Client: The target is a bacterial DUF3820 family protein: MQQPNPEILKELVIAQMPFGKYKGRILCDLPAYYLEWFAAKGFPEGKLGMQLATLYEIKTNGLGEILEGLKKLR

The starting antibody Fv is: VH: QVQLQESGPGLVKPSETLSLTCTVSGFSISGKFWHWVRQAPGKGLEWLGVIQNSKYKRYNTPFTSRLTISVDTSKNQFSLKLSSVTAADTAVYYCARQLKMALEHWGQGTLVTVSS VL: EIVLTQSPDFQSVTPKEKVTITCRASQSIFILLHWYQQKPDQSPKLLIKHAKTLESGIPSRFSGSGSGTDFTLTINSLEAEDAATYYCQQALLQYPTFGQGTKLEIK

Co-folded model of the target and the binder:
Amino acid sequence: MQQPNPEILKELVIAQMPFGKYKGRILCDLPAYYLEWFAAKGFPEGKLGMQLATLYEIKTNGLGEILEGLKKLR
Amino acid sequence: QVQLQESGPGLVKPSETLSLTCTVSGFSISGKFWHWVRQAPGKGLEWLGVIQNSKYKRYNTPFTSRLTISVDTSKNQFSLKLSSVTAADTAVYYCARQLKMALEHWGQGTLVTVSS
Amino acid sequence: EIVLTQSPDFQSVTPKEKVTITCRASQSIFILLHWYQQKPDQSPKLLIKHAKTLESGIPSRFSGSGSGTDFTLTINSLEAEDAATYYCQQALLQYPTFGQGTKLEIK
């Protein structure tokens, strides 16, 4: 987990949120306002935090084509 | 408008801890991603780590046992501590702000020399 | 680890020439590749983000292209002030890596 593997990006479109209001939802389908809430409060430690921070940057900077490309590879 | 300034001792003895602070002005440090990058003389850029608020941190793998990055929101500062330094840690150290997944704003850099 | 390999390491160039610098990633990084310019004794300066988006204030003679693993920085008519070292950088998953750099000098 110290150094990310680019294959971890594929997990953004298959992994599920493990807790909270959106438990069970695919990470890439989390709403932007929920990711913004994490940004304000602080992302969690570890792999989940890295995944949520990545999604936050993708969704708030108009980079959604990356997610659409990853979905086609599922 | 956003300004970053590195500060700290320019000379550090081997085996001691290198300690630097980045002071951020013109913008709140909260909720943003802040990086440390270094460059040994005549060499390329080497990413050290990132911090967002107090909990979210990522360190470059070779530094995980020696590096601590922290934030002090009351002073609008974030800091670097690198323990057990050697001459190989001699470098210019930069702090930088991430915007749109790129390092858009950089401090001017501060040279730290590790020497007896 | 995503390794970025730049080519060439060094190039001696004449003003007004077209200069091309390449960056190859060991794995796909989509369009998440950024270019920096660094002049002696100065901080790096962001030129291009997301492979091809020119940063505000950067002259239009600079352009970027590519996606996936192969990326190119082009200076269409070199100026003397463009003598510098150029770095590519990726930032996937909050883990940036830099290319080794390409130094451009004026003949």

Consultant: All structures and effects of substitutions here are computed predictions, not measurements.

Client: With each chain numbered sequentially, the first trial puts arginine in place of VH Lys55 and asparagine in place of VH Arg58. The lysine grazes target Phe43 and Glu45, while Arg58 hydrogen-bonds to the backbone of target Met1 and Gln2. What happens?

Consultant: Predicted affinity rises, and this design becomes the reference, on which further substitutions are made. VH Arg55 hydrogen-bonds to the backbone of target Gly42 and lies along Gly42 to Pro44, despite the nearby positive charge of target Lys41. VH Asn58 makes only light contact. The longer reach of arginine onto the loop may explain the gain, though the two substitutions are not separated.

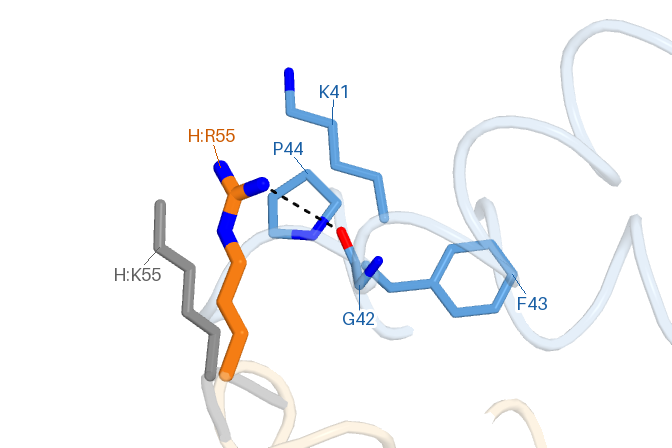
Arginine in place of VH Lys55 beside target Lys41 to Pro44, with the old side chain gray, the new one orange and target residues blue. Dashes in these pictures mark polar contacts in a single prediction; the discussion ignores those that don't recur across predictions.

Client: Next come glycine in place of VH Asn53, phenylalanine in place of VH Tyr56, alanine in place of VH Lys100 and methionine in place of VL Gln94. On the target, the asparagine bonds to the backbone of Ala39 and Ala40, the tyrosine rests on Phe43, Gly49 and Met50, the lysine meets Asn61, and the glutamine skims Ala53, Thr54 and Glu57.

Consultant: This design is predicted to bind better and becomes the reference. VH Phe56 adds target Ala53, and VL Met94 settles against target Ala53 and Glu57. VH Ala100 still meets target Asn61, while VH Gly53 has no lasting contact. Less polar side chains probably suit the helix face around target Ala53, but credit goes to the group.

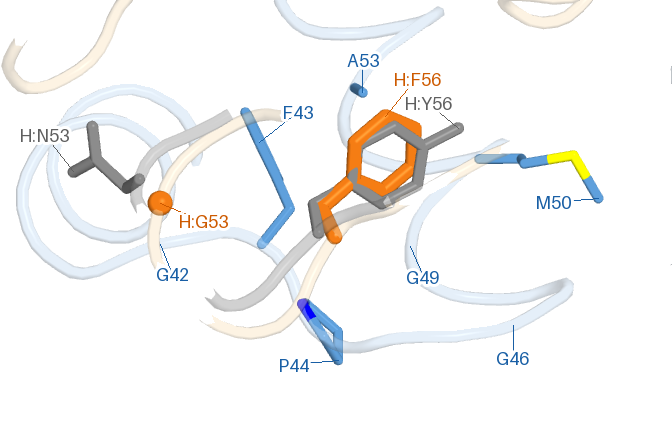
Phenylalanine in place of VH Tyr56 and glycine in place of VH Asn53, near target Gly42, Phe43, Met50 and Ala53.

Client: What about tyrosine in place of Phe33, valine in place of Lys57, histidine in place of Asn58 and tryptophan in place of Tyr59, all in VH? Phe33 sits against target Phe43, Ala53, Tyr56 and Glu57; the others touch little or nothing.

Consultant: Predicted affinity falls sharply, so the reference stays. VH His58 reaches target Met50, but VH Tyr33 loses both aromatic partners, and VH Gln52 loses its bond to the backbone of target Phe43. The added hydroxyl may not fit there, although the other substitutions could contribute.

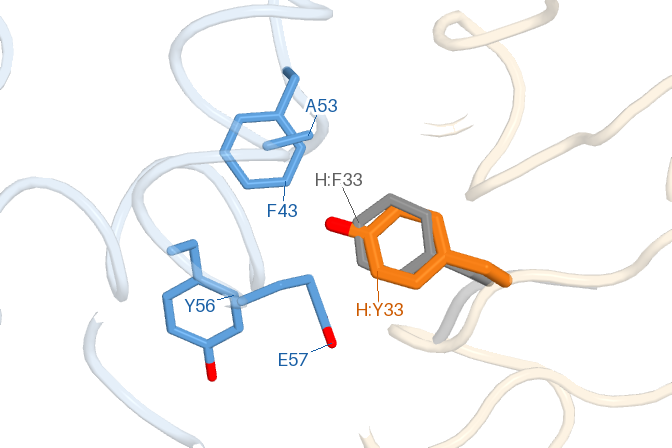
Tyrosine in place of VH Phe33, with target Phe43, Ala53, Tyr56 and Glu57.

Client: And tyrosine in place of VL Leu93, which nestles among target Pro4, Ile8, Leu9, Met50 and Thr54?

Consultant: That is expected to reduce affinity and is dropped. The tyrosine bonds to the backbone of target Pro6 and touches Pro6 and Ile8, but gives up the leucine's other partners. The ring seems too long for this largely nonpolar hollow.

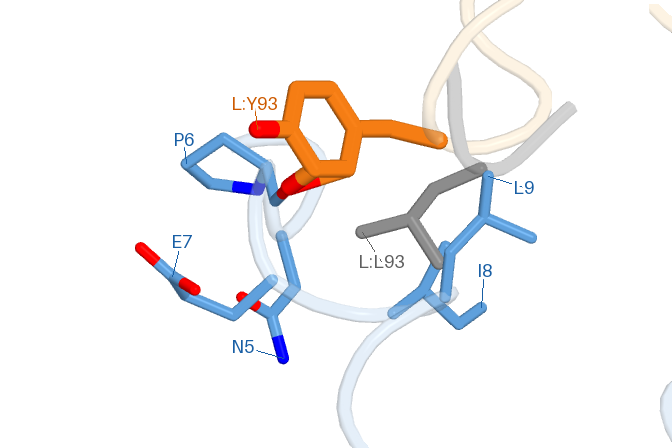
Tyrosine in place of VL Leu93 near target Asn5 to Leu9, with the old binder overlaid on the new pose.

Client: Another trial has glutamate in place of VH Arg55, glycine in place of VH Asn58, tyrosine in place of VL Phe30 and aspartate in place of VL Tyr95. On the target, the arginine holds Gly42 and Pro44, the asparagine brushes Met1 and Met50, the phenylalanine covers Ile66 and Leu70, and the old tyrosine meets Gln3 and Pro4.

Consultant: It is predicted to bind far worse and is set aside. The binder shifts, and VH Phe33 loses most of its usual partners. VH Glu55 lands near target Glu45, VL Tyr30 loses target Leu70, and VH Gly58 and VL Asp95 have no stable contact. Charge repulsion and lost packing are both plausible causes.

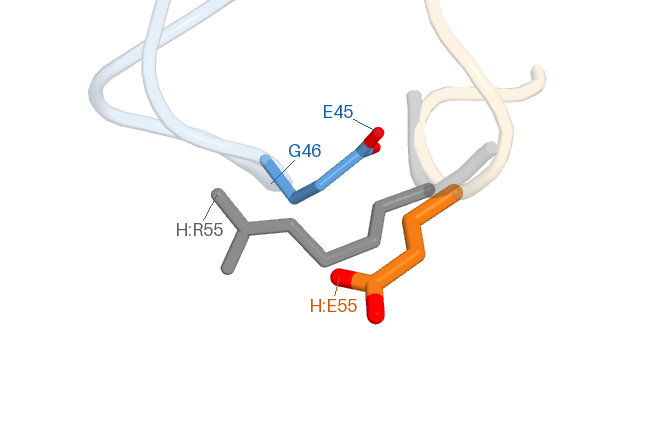
Glutamate in place of VH Arg55 near target Glu45 and Gly46, with the old binder overlaid on the new pose.

Client: How does tyrosine fare in place of VH Ala100, which rests on target Asn61?

Consultant: It is predicted to be harmful, so alanine stays. The ring only grazes target Glu57 and Asn61, suggesting that its bulk finds no pocket.

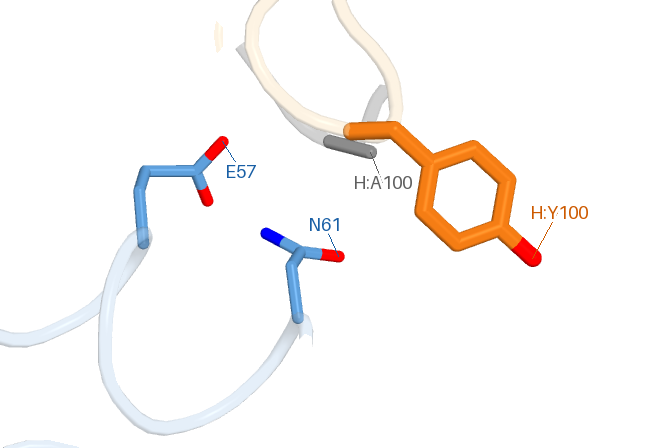
Tyrosine in place of VH Ala100, with target Glu57 and Asn61.

Client: Now take lysine in place of VH Arg55, lysine in place of VH Ala100, phenylalanine in place of VH Met101 and alanine in place of VL Pro96. The arginine contacts target Gly42 and Pro44, and Ala100 contacts target Asn61. The methionine lies on target Glu57 and Leu63, its backbone bonded to Glu57, while the proline has no consistent partner.

Consultant: Predicted affinity is about unchanged, and the reference stands. VH Phe101 adds target Thr54 and Ile58, and VH Lys100 keeps target Asn61, but VH Lys55 lacks the arginine's hold on the loop. Gains and losses may cancel.

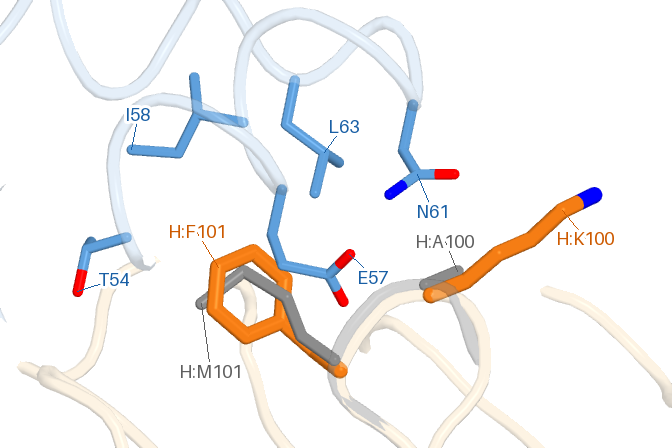
Phenylalanine in place of VH Met101 and lysine in place of VH Ala100, with target Thr54, Glu57, Ile58, Asn61 and Leu63.

Client: What if the only substitution is phenylalanine in place of VH Met101, over target Glu57 and Leu63?

Consultant: That is expected to enhance affinity and gives the new reference. The ring keeps those contacts and adds target Thr54 and Ile58, while the backbone of VH Ala100 gains a bond to target Glu57. It probably fills this patch more fully than methionine. The other three substitutions in the previous trial apparently offset that benefit between them.

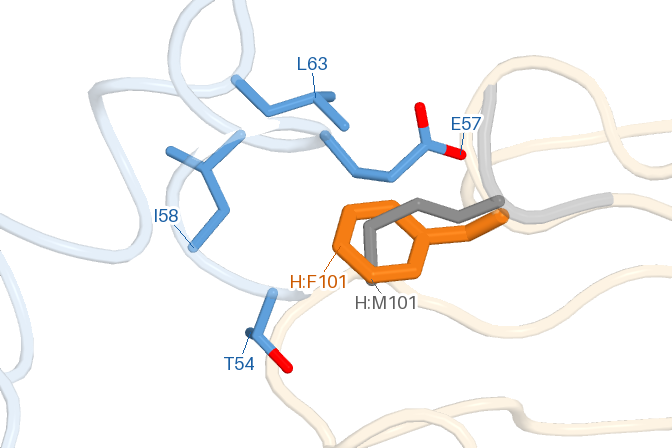
Phenylalanine in place of VH Met101, with target Thr54, Glu57, Ile58 and Leu63.

Client: Then comes serine in place of VH Gln98, which hydrogen-bonds to target Glu57, with leucine in place of VL Met94, which touches target Ala53 and Glu57.

Consultant: The pair is predicted to be harmless but brings no gain, and is not kept. VH Ser98 loses contact, VL Leu94 retains only target Ala53, and VH Phe101 loses its backbone bond to target Glu57. The contacts do not explain why this costs so little.

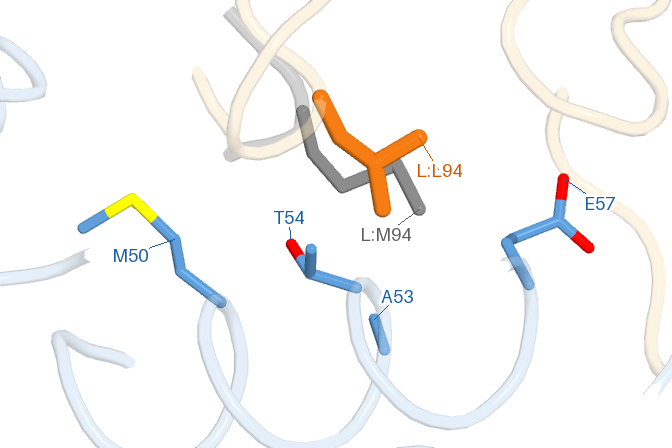
Leucine in place of VL Met94, with target Met50, Ala53, Thr54 and Glu57.

Client: What of leucine in place of VL His50, next to target Leu63, together with histidine in place of VL Met94, next to target Ala53 and Glu57?

Consultant: Predicted affinity falls, and neither is retained. VL Leu50 still meets target Leu63, and VL His94 bonds to the backbone of target Ala53 and Thr54. However, the bonds from VH Phe56 to target Phe43 and from VH Thr61 to target Gln3 disappear. Accommodating the new residues may disturb the fit elsewhere.

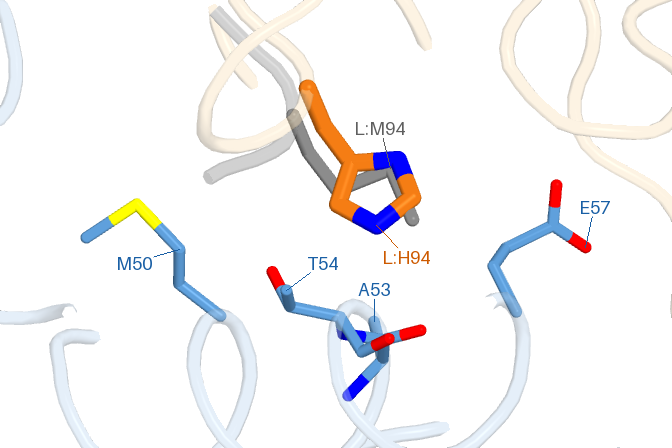
Histidine in place of VL Met94, with target Met50, Ala53, Thr54 and Glu57.

Client: Consider asparagine in place of VH Phe33, phenylalanine in place of VH Arg55, histidine in place of VH Asn58 and isoleucine in place of VL Leu32. On the target, the first old residue contacts Phe43, Ala53, Tyr56 and Glu57, the second holds Gly42 and Pro44, the third skims Met1, Gln2 and Met50, and the fourth meets Ile66.

Consultant: The combination is expected to reduce affinity greatly and is discarded. VL Ile32 keeps its partner and VH His58 lies on target Met50, but VH Asn33 and Phe55 hardly reach the target. Losing both the aromatic packing and the hold on the loop is the likely cost.

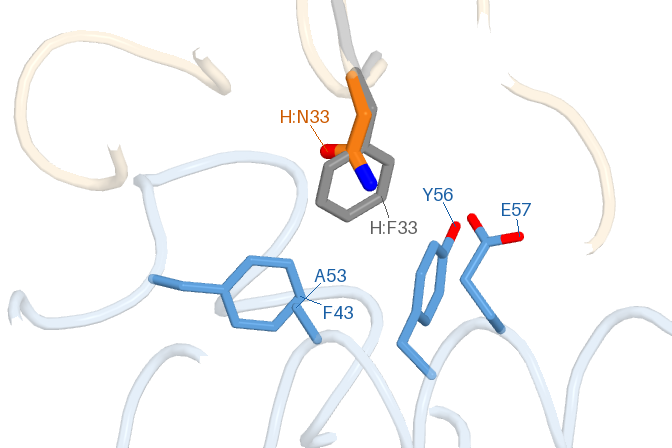
Asparagine in place of VH Phe33, with target Phe43, Ala53, Tyr56 and Glu57.

Client: And leucine in place of VH Asn58, with its faint contacts to target Met1, Gln2 and Met50?

Consultant: It is predicted to bind about as well, so the reference is unchanged. The leucine presses against target Met50 while VL Leu93 loses target Thr54, perhaps an even trade.

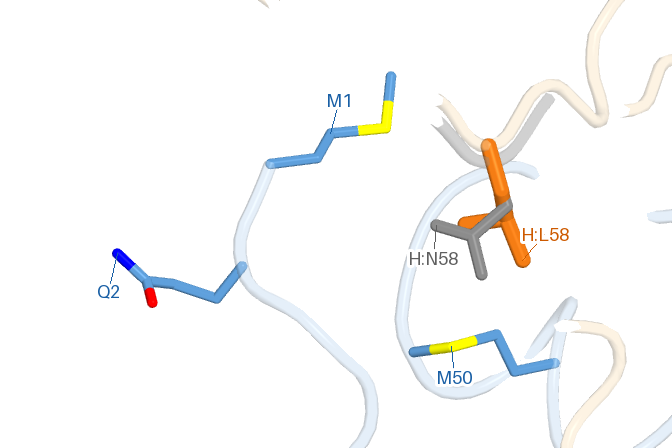
Leucine in place of VH Asn58, with target Met1, Gln2 and Met50.

Client: Within VH, the next trial puts valine in place of Gln52, glutamine in place of Asn58, alanine in place of Gln98 and asparagine in place of Leu99. Gln52 bonds to the backbone of target Ala39 and Phe43, and Asn58 has those same faint contacts. Gln98 bonds to target Glu57, which Leu99 just brushes.

Consultant: Predicted affinity falls steeply, and the reference holds. The side chains of VH Val52 and Ala98 cannot make those bonds. VH Arg55 also lets go of the loop, and VH Phe33 loses target Phe43. Since losing VH Gln98 is tolerated in an earlier pair, losing VH Gln52 is the stronger suspect, though it is not isolated.

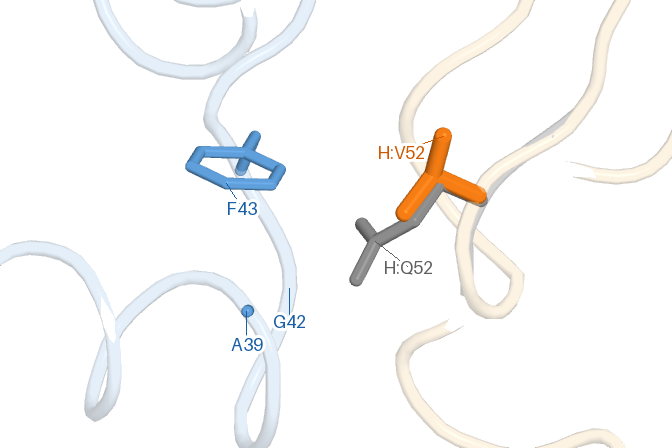
Valine in place of VH Gln52, with target Ala39, Gly42 and Phe43.

Client: How about tryptophan in place of VH Phe33, amid target Phe43, Ala53, Tyr56 and Glu57?

Consultant: That is predicted to be very harmful, so phenylalanine stays. The tryptophan gains a hydrogen bond to target Glu57 but loses target Tyr56, and VH Gln52 and Phe56 both lose their bonds to the backbone of target Phe43. The larger ring probably pushes that loop out of register.

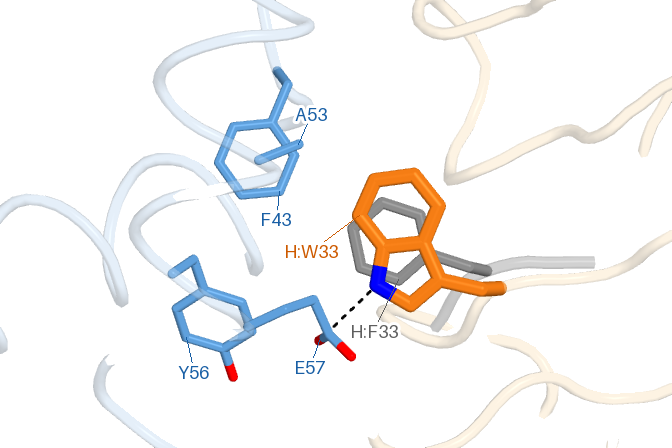
Tryptophan in place of VH Phe33, with target Phe43, Ala53, Tyr56 and Glu57.

Client: What does leucine do in place of VH Gly31, which only just reaches target Ala39?

Consultant: The design is predicted to bind worse, and glycine remains. The leucine contacts target Ala39 and Ala40, but VH Arg55 loses target Pro44, and VH Thr61 and VL Glu1 lose bonds to target Gln3. Extra bulk here may loosen other parts of the interface.

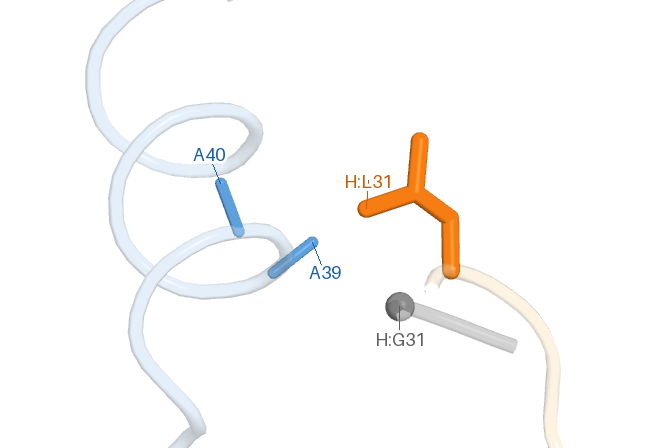
Leucine in place of VH Gly31, with target Ala39 and Ala40.

Client: And tyrosine in place of VH Phe56? The phenylalanine lies against target Phe43, Gly49, Met50 and Ala53, and bonds backbone to backbone with Phe43.

Consultant: Predicted affinity falls, so phenylalanine is kept. The tyrosine loses target Ala53 and the backbone bond, probably because its hydroxyl suits this nonpolar surface poorly. This lone reversal suggests that phenylalanine contributes to the gain in the second trial.

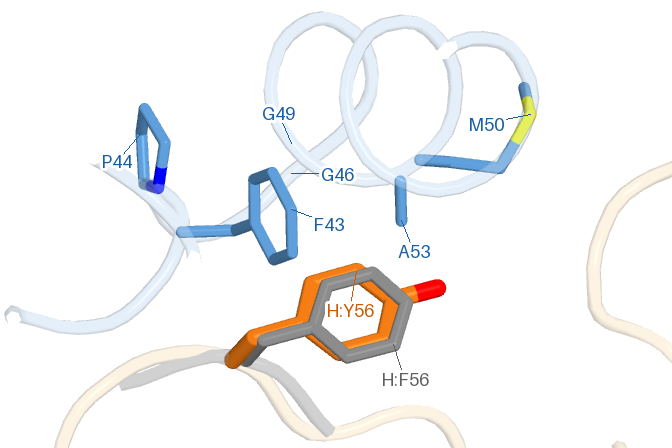
Tyrosine in place of VH Phe56, near target Phe43, Gly49, Met50 and Ala53.

Client: Which design is best overall?

Consultant: The reference from the eighth trial, which is predicted to bind far better than the start and has a confidently modelled interface. It carries VH Gly53, Arg55, Phe56, Asn58, Ala100 and Phe101, plus VL Met94. Its sequence is: VH: QVQLQESGPGLVKPSETLSLTCTVSGFSISGKFWHWVRQAPGKGLEWLGVIQGSRFKNYNTPFTSRLTISVDTSKNQFSLKLSSVTAADTAVYYCARQLAFALEHWGQGTLVTVSS VL: EIVLTQSPDFQSVTPKEKVTITCRASQSIFILLHWYQQKPDQSPKLLIKHAKTLESGIPSRFSGSGSGTDFTLTINSLEAEDAATYYCQQALLMYPTFGQGTKLEIK

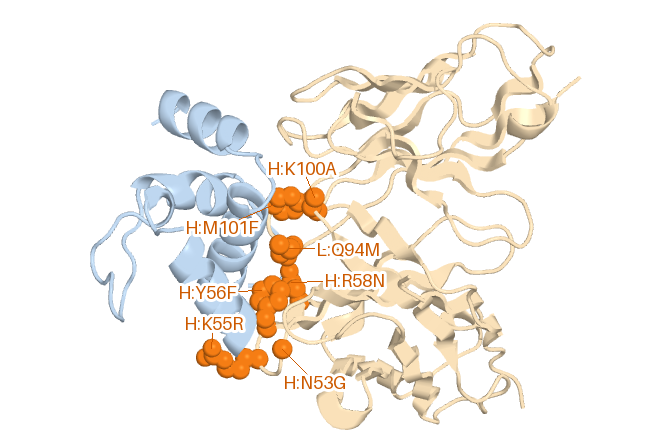
The final complex, with the target pale blue, the binder pale orange and side chains that differ from the start as orange spheres.

Client: So what does this target want from a binder?

Consultant: The predictions favor closely fitted nonpolar side chains along the target's surface from Met50 to Leu63: phenylalanine at VH 33, 56 and 101, and leucine at VL 93, each supported by a single substitution. Methionine at VL 94 fits the pattern, with less direct evidence.

They also favor hydrogen bonds to the target's backbone from Ala39 to Phe43, made by glutamine at VH 52 and arginine at VH 55, though that evidence comes from combined substitutions. Target Glu57 takes bonds from VH Gln98 and the backbone of VH 100 and 101, but the glutamine appears replaceable, as does VH Asn58.

The predictions disfavor tryptophan at VH 33, tyrosine at VH 56, VH 100 or VL 93, and leucine at VH 31. Polar replacements at VH 33 and a negative charge at VH 55, near target Glu45, are probably also best avoided. A new local contact tends not to help predicted affinity when it comes at the expense of established ones.